The target is an HPr family phosphocarrier protein from Coprococcus catus.

Target sequence: MISAQVTIHTPHGLHLRPAGELAEEALKYRCRVSLAHGDKEISAKSLLGILSLCIRQDTEITVVCDGMDEQEALEGMVQFIEHL

Starting nanobody, numbered sequentially along the chain: QVQLVESGGGLVQAGGSLRLSCAASGSTSSIYNMGWYRQAPGKQRDFLAVITKSGTTGYADSVKGRFTISRDNAKNTAYLQMNSLKVEDTAVYYCAAKDLFERTYRYWGQGTQVTVSS

Folding the sequences together gives this model.
């Protein structure tokens, strides 16, 4: 299990479009990919899960990856978020 | 071509600290990720930590809170501060680097031995 903290810079946070793109990125990986903020942790492969976090611009979240391809997943998710 | 050179390894007693350095040279402008790995005899190479060019860090759960990765982009150097070292941290430690669009780490150092004695 590995994790990274990243900041969401998109103008409306993880609203419908960036949330959908993030879920599509997460679905490329076999391992569990989760997003955590505050006391909530949800699957990054679930659009509705991502939207439920209600992440605003300039909010820090934690990406958690656990499984066979966890390193590729963490680096891919971080890279994707940094270039949204 | 990129060359990576690790330094700072050695022998340390359990509970001690070491700071590893990884200096990158050559065509370094395209490097985005720098990471640290280790390999103990008879084991697979384990991921420890990664840092991106923008400063985002990621850690294996097994070292989170004890190890800290950092980098100096002006010097093209990554660091691994290792605190509260345990005998099970004994391994060869490797620095690795890759470009933004690469899926795998292309550049690897020779490795530096870290030995933790009780």
């Amino acid at each position: 299990m590995i994790s990274a903290q990243v900041t969401i810079h998109t103008p409306h946070g993880l609203h419908l479009r960036p949330a959908g793109e993030l879920a599509e990125e997460a679905l490329k990986y076999r391992c569990r990919v989760s997003l955590a903020h505050g006391d909530k942790e949800i699957s990054a492969k679930s659009l509705l899960g991502i939207l439920s976090l209600c992440i605003r611009q300039d909010t820090e979240i934690t990406v958690v990856c656990d499984g066979m391809d966890e390193q590729e997943a963490l680096e891919g998710m971080v890279q994707f978020i940094e270039h949204l | 071509q990129v060359q990576l050179v690790e330094s700072g390894g050695g022998l340390v007693q359990a509970g001690g600290s070491l700071r590893l350095s990884c200096a990158a040279s050559g065509s370094t402008s395209s490097i985005y990720n720098m990471g640290w790995y280790r390999q103990a005899p008879g084991k697979q190479r384990d991921f420890l930590a990664v840092i991106t060019k923008s400063g985002t860090t990621g850690y294996a759960d097994s070292v989170k809170g004890r190890f800290t990765i950092s980098r100096d982009n002006a010097k093209n150097t990554a660091y691994l501060q290792m605190n509260s070292l345990k005998v099970e941290d004994t391994a060869v430690y490797y620095c690795a680097a890759k470009d933004l669009f690469e899926r795998t780490y292309r550049y690897w150092g020779q490795g530096t031995q870290v030995t933790v004695s009780s």

All structures and changes in binding described here are computed predictions, and none has been measured.

The first mutant puts asparagine in place of the nanobody's Tyr32 and alanine in place of Lys98. Tyr32, in CDR1, hydrogen-bonds to the target's Glu82 and rests against His83, while Lys98, in CDR3, forms a salt bridge with the target's Glu75. The calculation strongly disfavors the pair. No reliable binding arrangement emerges, perhaps because support is withdrawn from both ends of an acidic stretch of helix. The starting design remains the parent, the best so far and the base for further mutations.

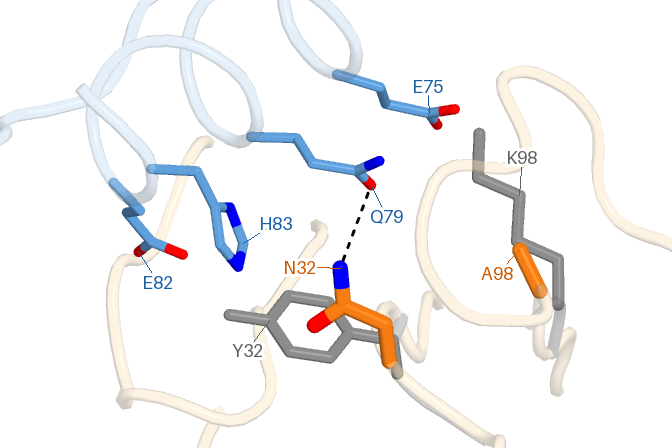
Positions 32 and 98 mutated to asparagine and alanine near the target's Glu75, Gln79, Glu82 and His83, with old side chains gray, new ones orange and target residues blue. Each close-up shows one of several predicted models, with close polar atoms joined by dashes; the text counts only contacts that most of the models share.

Next come tyrosine in place of Lys98 and tryptophan in place of Tyr105, also in CDR3. Both old residues engage the target's Glu75, the lysine through charge and the tyrosine through a hydrogen bond and packing. This mutant underperforms badly in silico. Its placement is also uncertain, and the lost positive charge is a suspect common to both mutants.

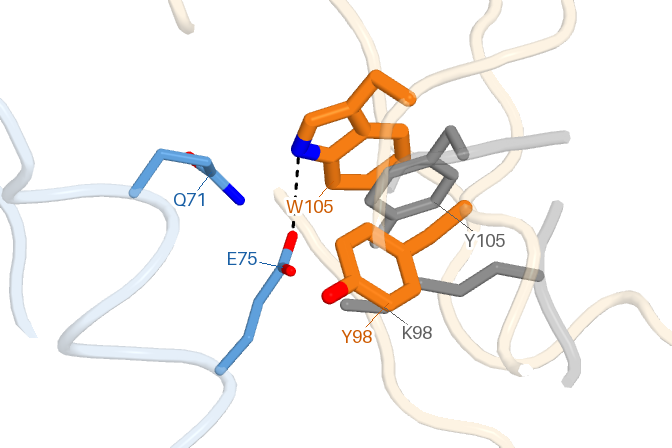
Tyrosine at 98 and tryptophan at 105, with the target's Gln71 and Glu75.

Phenylalanine in place of Thr52 is paired with glutamate in place of Asp99. The CDR2 threonine lies against the target's Glu82 and hydrogen-bonds to it, while the CDR3 aspartate has no lasting contact. The modelled interface improves greatly. Phe52 settles against the target's Glu75 and Val78, and Glu99 remains unengaged. Covering nonpolar helix surface with a ring is the likelier explanation, although the mutations are not tested separately. Both pass into the new parent.

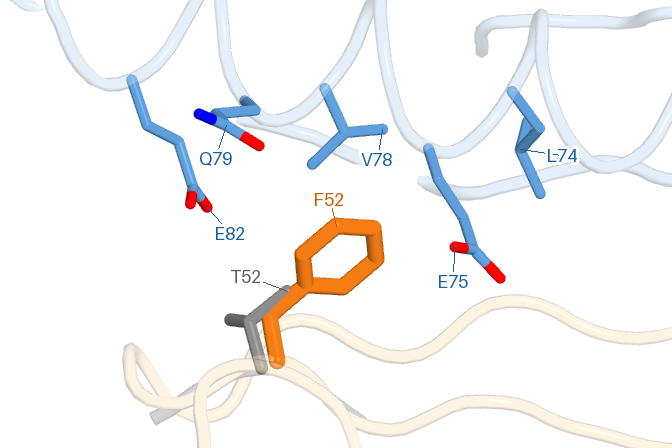
Phenylalanine in place of Thr52, with the target's Glu75, Val78 and Glu82.

Serine in place of Tyr59, in CDR2, comes with asparagine in place of Tyr105. Tyr59 makes a backbone-to-backbone hydrogen bond with Ser3 on a target strand, and Tyr105 touches Glu75. Predicted affinity is essentially unchanged, so the parent stays. Serine keeps the backbone bond, which needs no particular side chain. Asn105 and the binder's Asn33 lose hold of Glu75, but a new salt bridge to it from the binder's Arg106 may compensate.

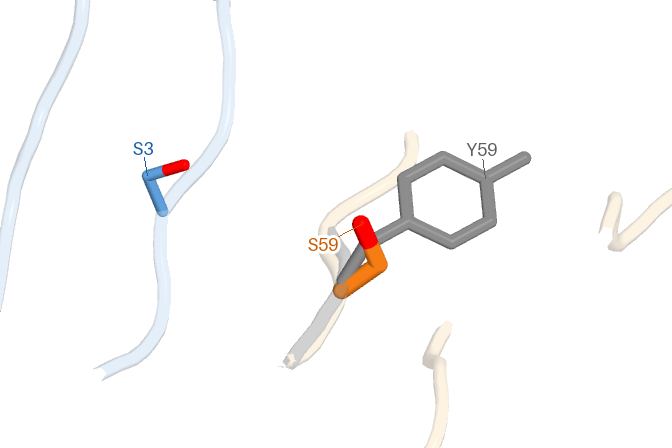
Serine in place of Tyr59, with the target's Ser3.

The next mutant has histidine in place of Asn33, in CDR1, and aspartate in place of Thr57, in CDR2. Asn33 hydrogen-bonds to the target's Glu75, and Thr57 only grazes the strand from Ser3 to Gln5. The pair is expected to reduce affinity sharply. His33 touches Glu75 without the hydrogen bond, and Asp57 stays peripheral. Extra negative charge may suit this acidic target poorly, but the contacts do not explain so large a loss.

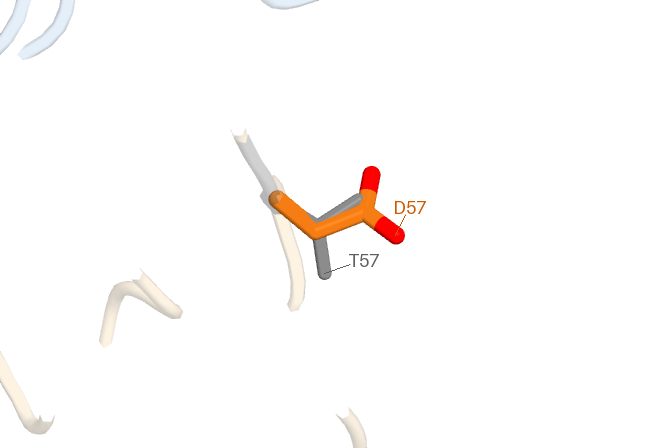
Aspartate in place of Thr57, with no target residue near enough to be drawn.

Aspartate in place of Tyr32 is then combined with proline in place of Asn33. In this parent, Tyr32 leans on the target's Gln79 and His83, and Asn33 bonds to Glu75. The calculation shows no real preference, and the parent is retained. Asp32 hardly reaches Gln79, but Pro33 sits against Glu75 and the binder's Phe52 gains contact with Gln79. The new packing may offset what is lost.

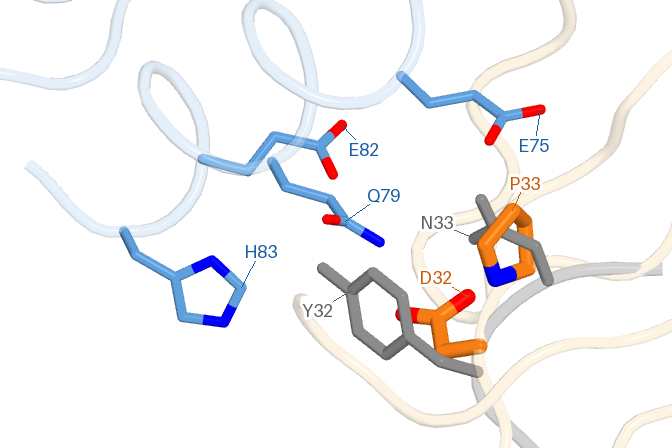
Aspartate at 32 and proline at 33, with the target's Glu75, Gln79, Glu82 and His83.

Now alanine goes in place of Gly58, in CDR2, and tyrosine in place of Phe101, in CDR3. The glycine only skims the target's Ser3, Ala4 and Leu74, and the phenylalanine has no persistent partner. This mutant outperforms the parent in silico. Ala58 meets the target's Ile2, Tyr101 lies against Gln79 with a hydrogen bond involving backbone, and the binder's Leu100 gains contact with His83. The added packing apparently outweighs the loss of backbone bonds from the binder's Tyr59 and Asp61 to the target's Ser3 and Met1. Both mutations are carried forward.

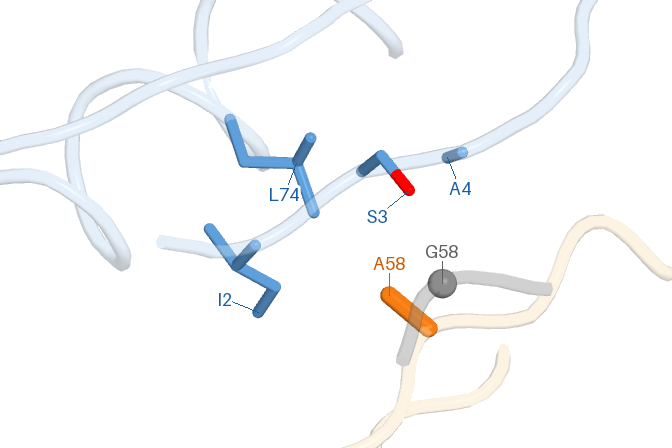
Alanine in place of Gly58, with the target's Ile2, Ser3, Ala4 and Leu74.

Leucine in place of Tyr32 accompanies glycine in place of Tyr59. In the new parent, Tyr32 bonds to the target's Glu82 and touches His83, while Tyr59 just brushes Ile2. The modelled interface deteriorates severely. Leu32 scarcely reaches Gln79, and the binder's Leu100 loses Gln79 and His83. Backbone bonds to the target's Ser3 and Met1 return, but seemingly cannot make up for the loosened grip on the helix.

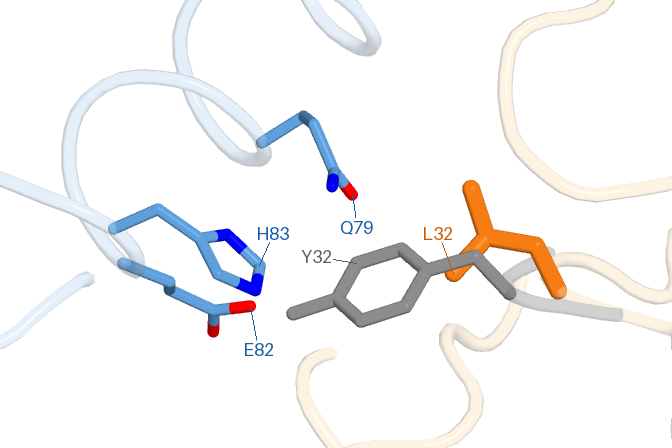
Leucine in place of Tyr32, with the target's Gln79, Glu82 and His83.

In CDR3, asparagine is tried in place of Leu100 and serine in place of Tyr101. Both old residues cover the target's Gln79, and the leucine also reaches His83. A large drop in affinity is predicted. Asn100 hydrogen-bonds to Gln79, while Ser101 makes no stable contact. Exposed hydrogen bonds compete with water, so they may be a poor trade for the surface that larger side chains bury.

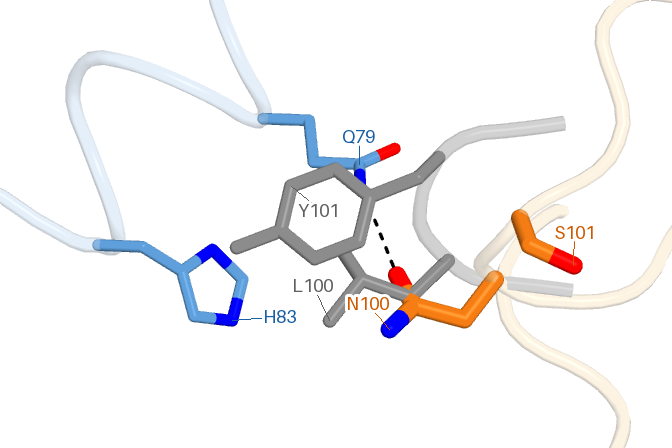
Asparagine at 100 and serine at 101, with the target's Gln79 and His83.

Further along CDR3, tyrosine in place of Arg103 joins glutamine in place of Tyr105. The arginine lies along the target's Glu72 in a salt bridge, and the tyrosine bonds to Glu75. The calculation disfavors this mutant. Neither replacement holds on to the target. As with asparagine at 105, the binder's Asn33 releases Glu75 and Arg106 steps in, so the missing bridge to Glu72 may account for the different outcome.

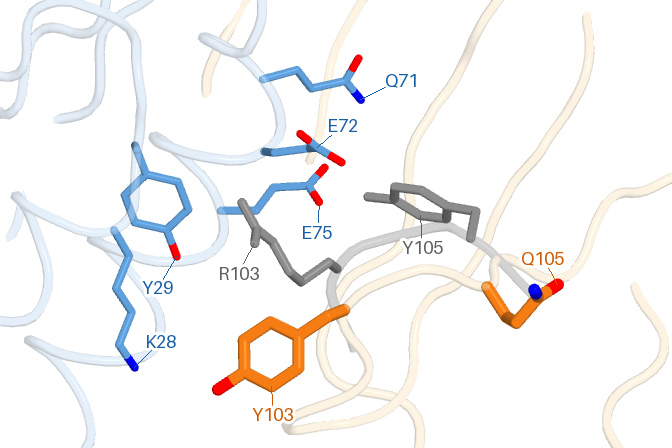
Tyrosine at 103 and glutamine at 105, with the target's Gln71, Glu72 and Glu75.

Another mutant carries aspartate in place of Val50, in CDR2, and phenylalanine in place of Arg103. Val50 rests against the target's Glu75, and Arg103 pairs with Glu72. It underperforms by a wide margin in silico. Asp50 brings negative charge next to Glu75, Phe103 touches Glu72 with no salt bridge, and the binder's Tyr32 loses Glu82 and His83. Adding repulsion while removing attraction probably explains much of the loss.

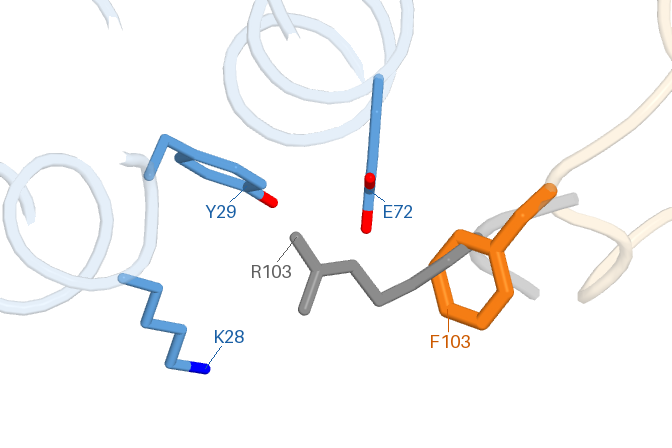
Phenylalanine in place of Arg103, with the target's Lys28, Tyr29 and Glu72.

Glycine in place of Tyr32 is tested with proline in place of Thr56, in CDR2. Both old residues hydrogen-bond to the target's Glu82, with the tyrosine also touching His83 and the threonine Val78. The pair is heavily disfavored by the calculation. Pro56 keeps the Val78 contact but cannot donate a hydrogen bond, and Gly32 has no steady partner. The binder's Leu100 again leaves Gln79 and His83, suggesting that the effect spreads to neighboring loops.

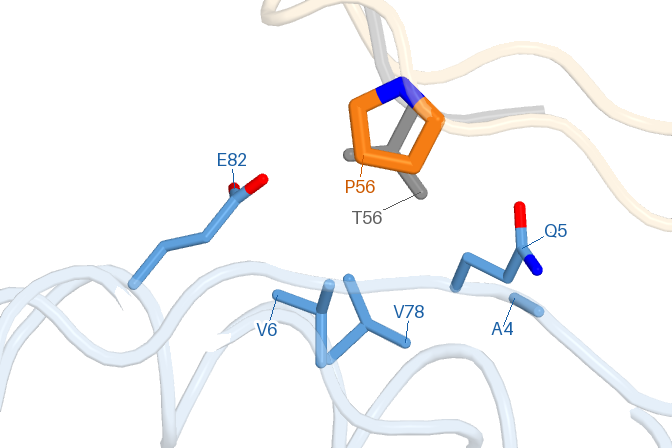
Proline in place of Thr56, with the target's Val78 and Glu82.

CDR2 next receives isoleucine in place of Phe52 and valine in place of Ala58. The ring spans the target's Glu75 and Val78, and the alanine touches Ile2. These mutations are expected to reduce affinity substantially. Ile52 keeps only Val78. Val58 reaches the target's Ile2 and Leu74, but the framework's Phe47 loses Ile2. Isoleucine may cover too little, valine may crowd its neighbor, or both.

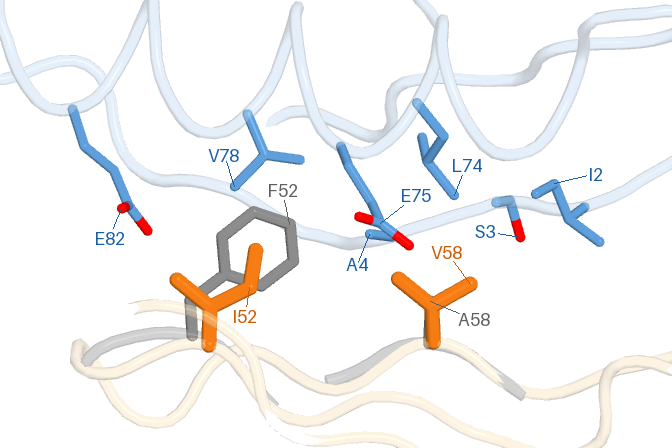
Isoleucine at 52 and valine at 58, with the target's Ile2, Leu74, Glu75 and Val78.

Threonine returns in place of Phe52, alongside proline in place of Arg103. The old side chains contact the target's Glu75 and Val78, and Glu72, respectively. Here the modelled interface deteriorates markedly. Thr52 only grazes Val78 and Glu82, and Pro103 hardly meets Glu72. The result fits a role for the ring, though the salt bridge disappears at the same time.

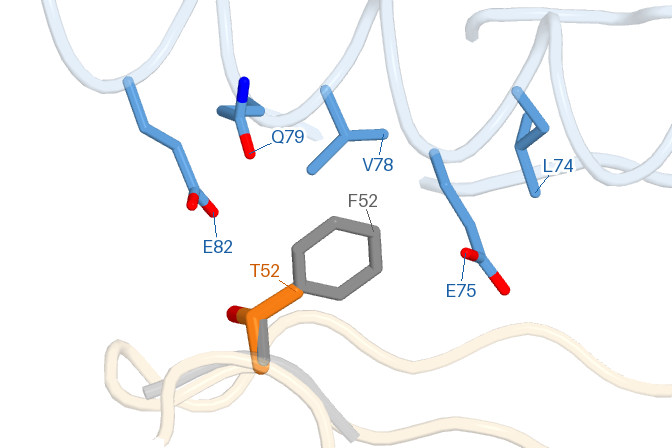
Threonine in place of Phe52, with the target's Glu75, Val78 and Glu82.

Aspartate in place of Thr56 comes with alanine in place of Tyr105. The threonine touches the target's Val78 and bonds to Glu82, while the tyrosine bonds to Glu75. In silico, the mutant falls far short of the parent. Asp56 sets a like charge beside Glu82, which probably repels it. Ala105 is out of contact and the binder's Asn33 loses Glu75, this time with no new bridge from Arg106.

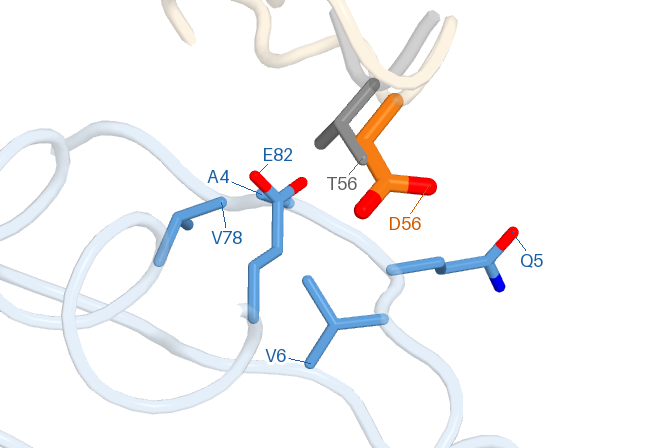
Aspartate in place of Thr56, with the target's Val78 and Glu82.

Tyrosine in place of Phe52 is paired with isoleucine in place of Thr104, in CDR3. Phe52 covers the target's Glu75 and Val78, and Thr104 has no regular contact. The calculation strongly disfavors the combination. It yields no dependable complex to inspect. The added hydroxyl may fit poorly against the helix, or isoleucine may disturb CDR3.

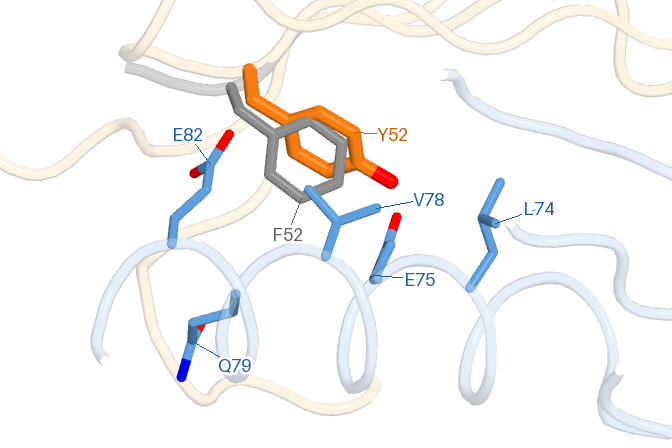
Tyrosine in place of Phe52, with the target's Leu74, Glu75 and Val78.

Tyrosine in place of Ser54, in CDR2, is combined with threonine in place of Tyr101. Ser54 hydrogen-bonds to the target's Glu82, and Tyr101 lies against Gln79. The changes are expected to reduce affinity. Tyr54 merely brushes Glu82, and Thr101 disengages. The binder's Asn33, Phe52 and Lys98 all pick up contacts with Gln79, which may soften the loss.

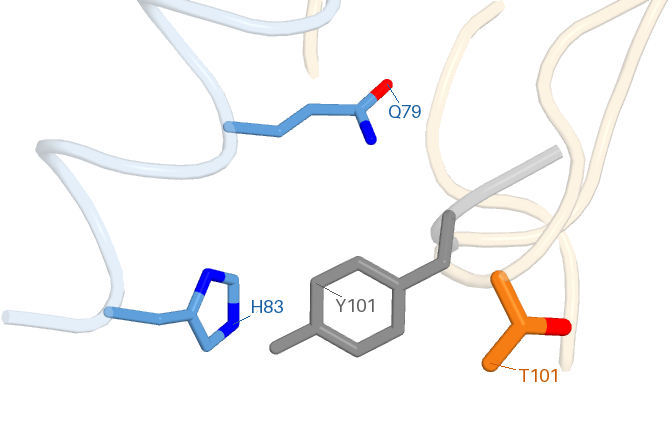
Threonine in place of Tyr101, with the target's Gln79 and His83.

The best design overall therefore carries Phe52, Ala58, Glu99 and Tyr101. It far outperforms the starting nanobody in silico, and its interface is predicted with confidence.

Final sequence: QVQLVESGGGLVQAGGSLRLSCAASGSTSSIYNMGWYRQAPGKQRDFLAVIFKSGTTAYADSVKGRFTISRDNAKNTAYLQMNSLKVEDTAVYYCAAKELYERTYRYWGQGTQVTVSS

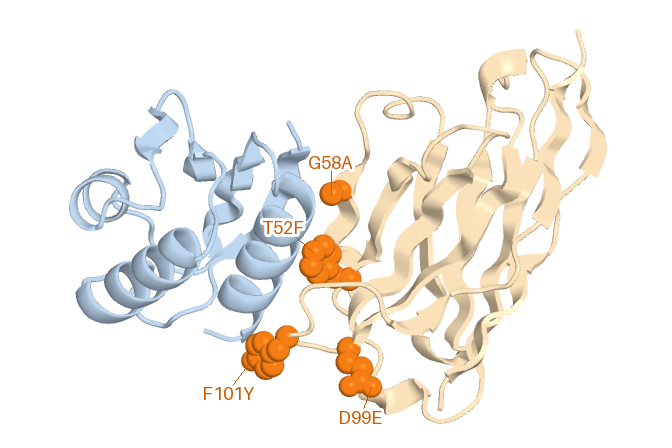
The final complex, with the target pale blue, the binder pale orange and the side chains that differ from the start as orange spheres.

The predictions favor a binder that meets this target's acidic helix with positive charges and hydrogen-bond donors. The binder's Lys98 and Arg103 pair with the target's Glu75 and Glu72, and its Tyr32, Ser54 and Thr56 offer hydroxyls to Glu82. The binder's Asn33 and Tyr105 also bond to Glu75, though each can be replaced, as can Tyr32, in certain combinations where other contacts form.

Around these polar contacts, the calculations favor close packing: phenylalanine at binder position 52 over the target's Glu75 and Val78, leucine at 100 and tyrosine at 101 over Gln79, with the leucine reaching His83, and a small alanine at 58 beside Ile2. The framework's Tyr37 and Phe47 add contacts with the target's Gln71, while backbone bonds to the target's first strand appear dispensable. Since mutations came in pairs, these single-position preferences are inferences. The predictions argue against acidic residues at binder positions 50 and 56, giving up either salt bridge, and trading the packing residues at 52, 100 and 101 for small polar ones.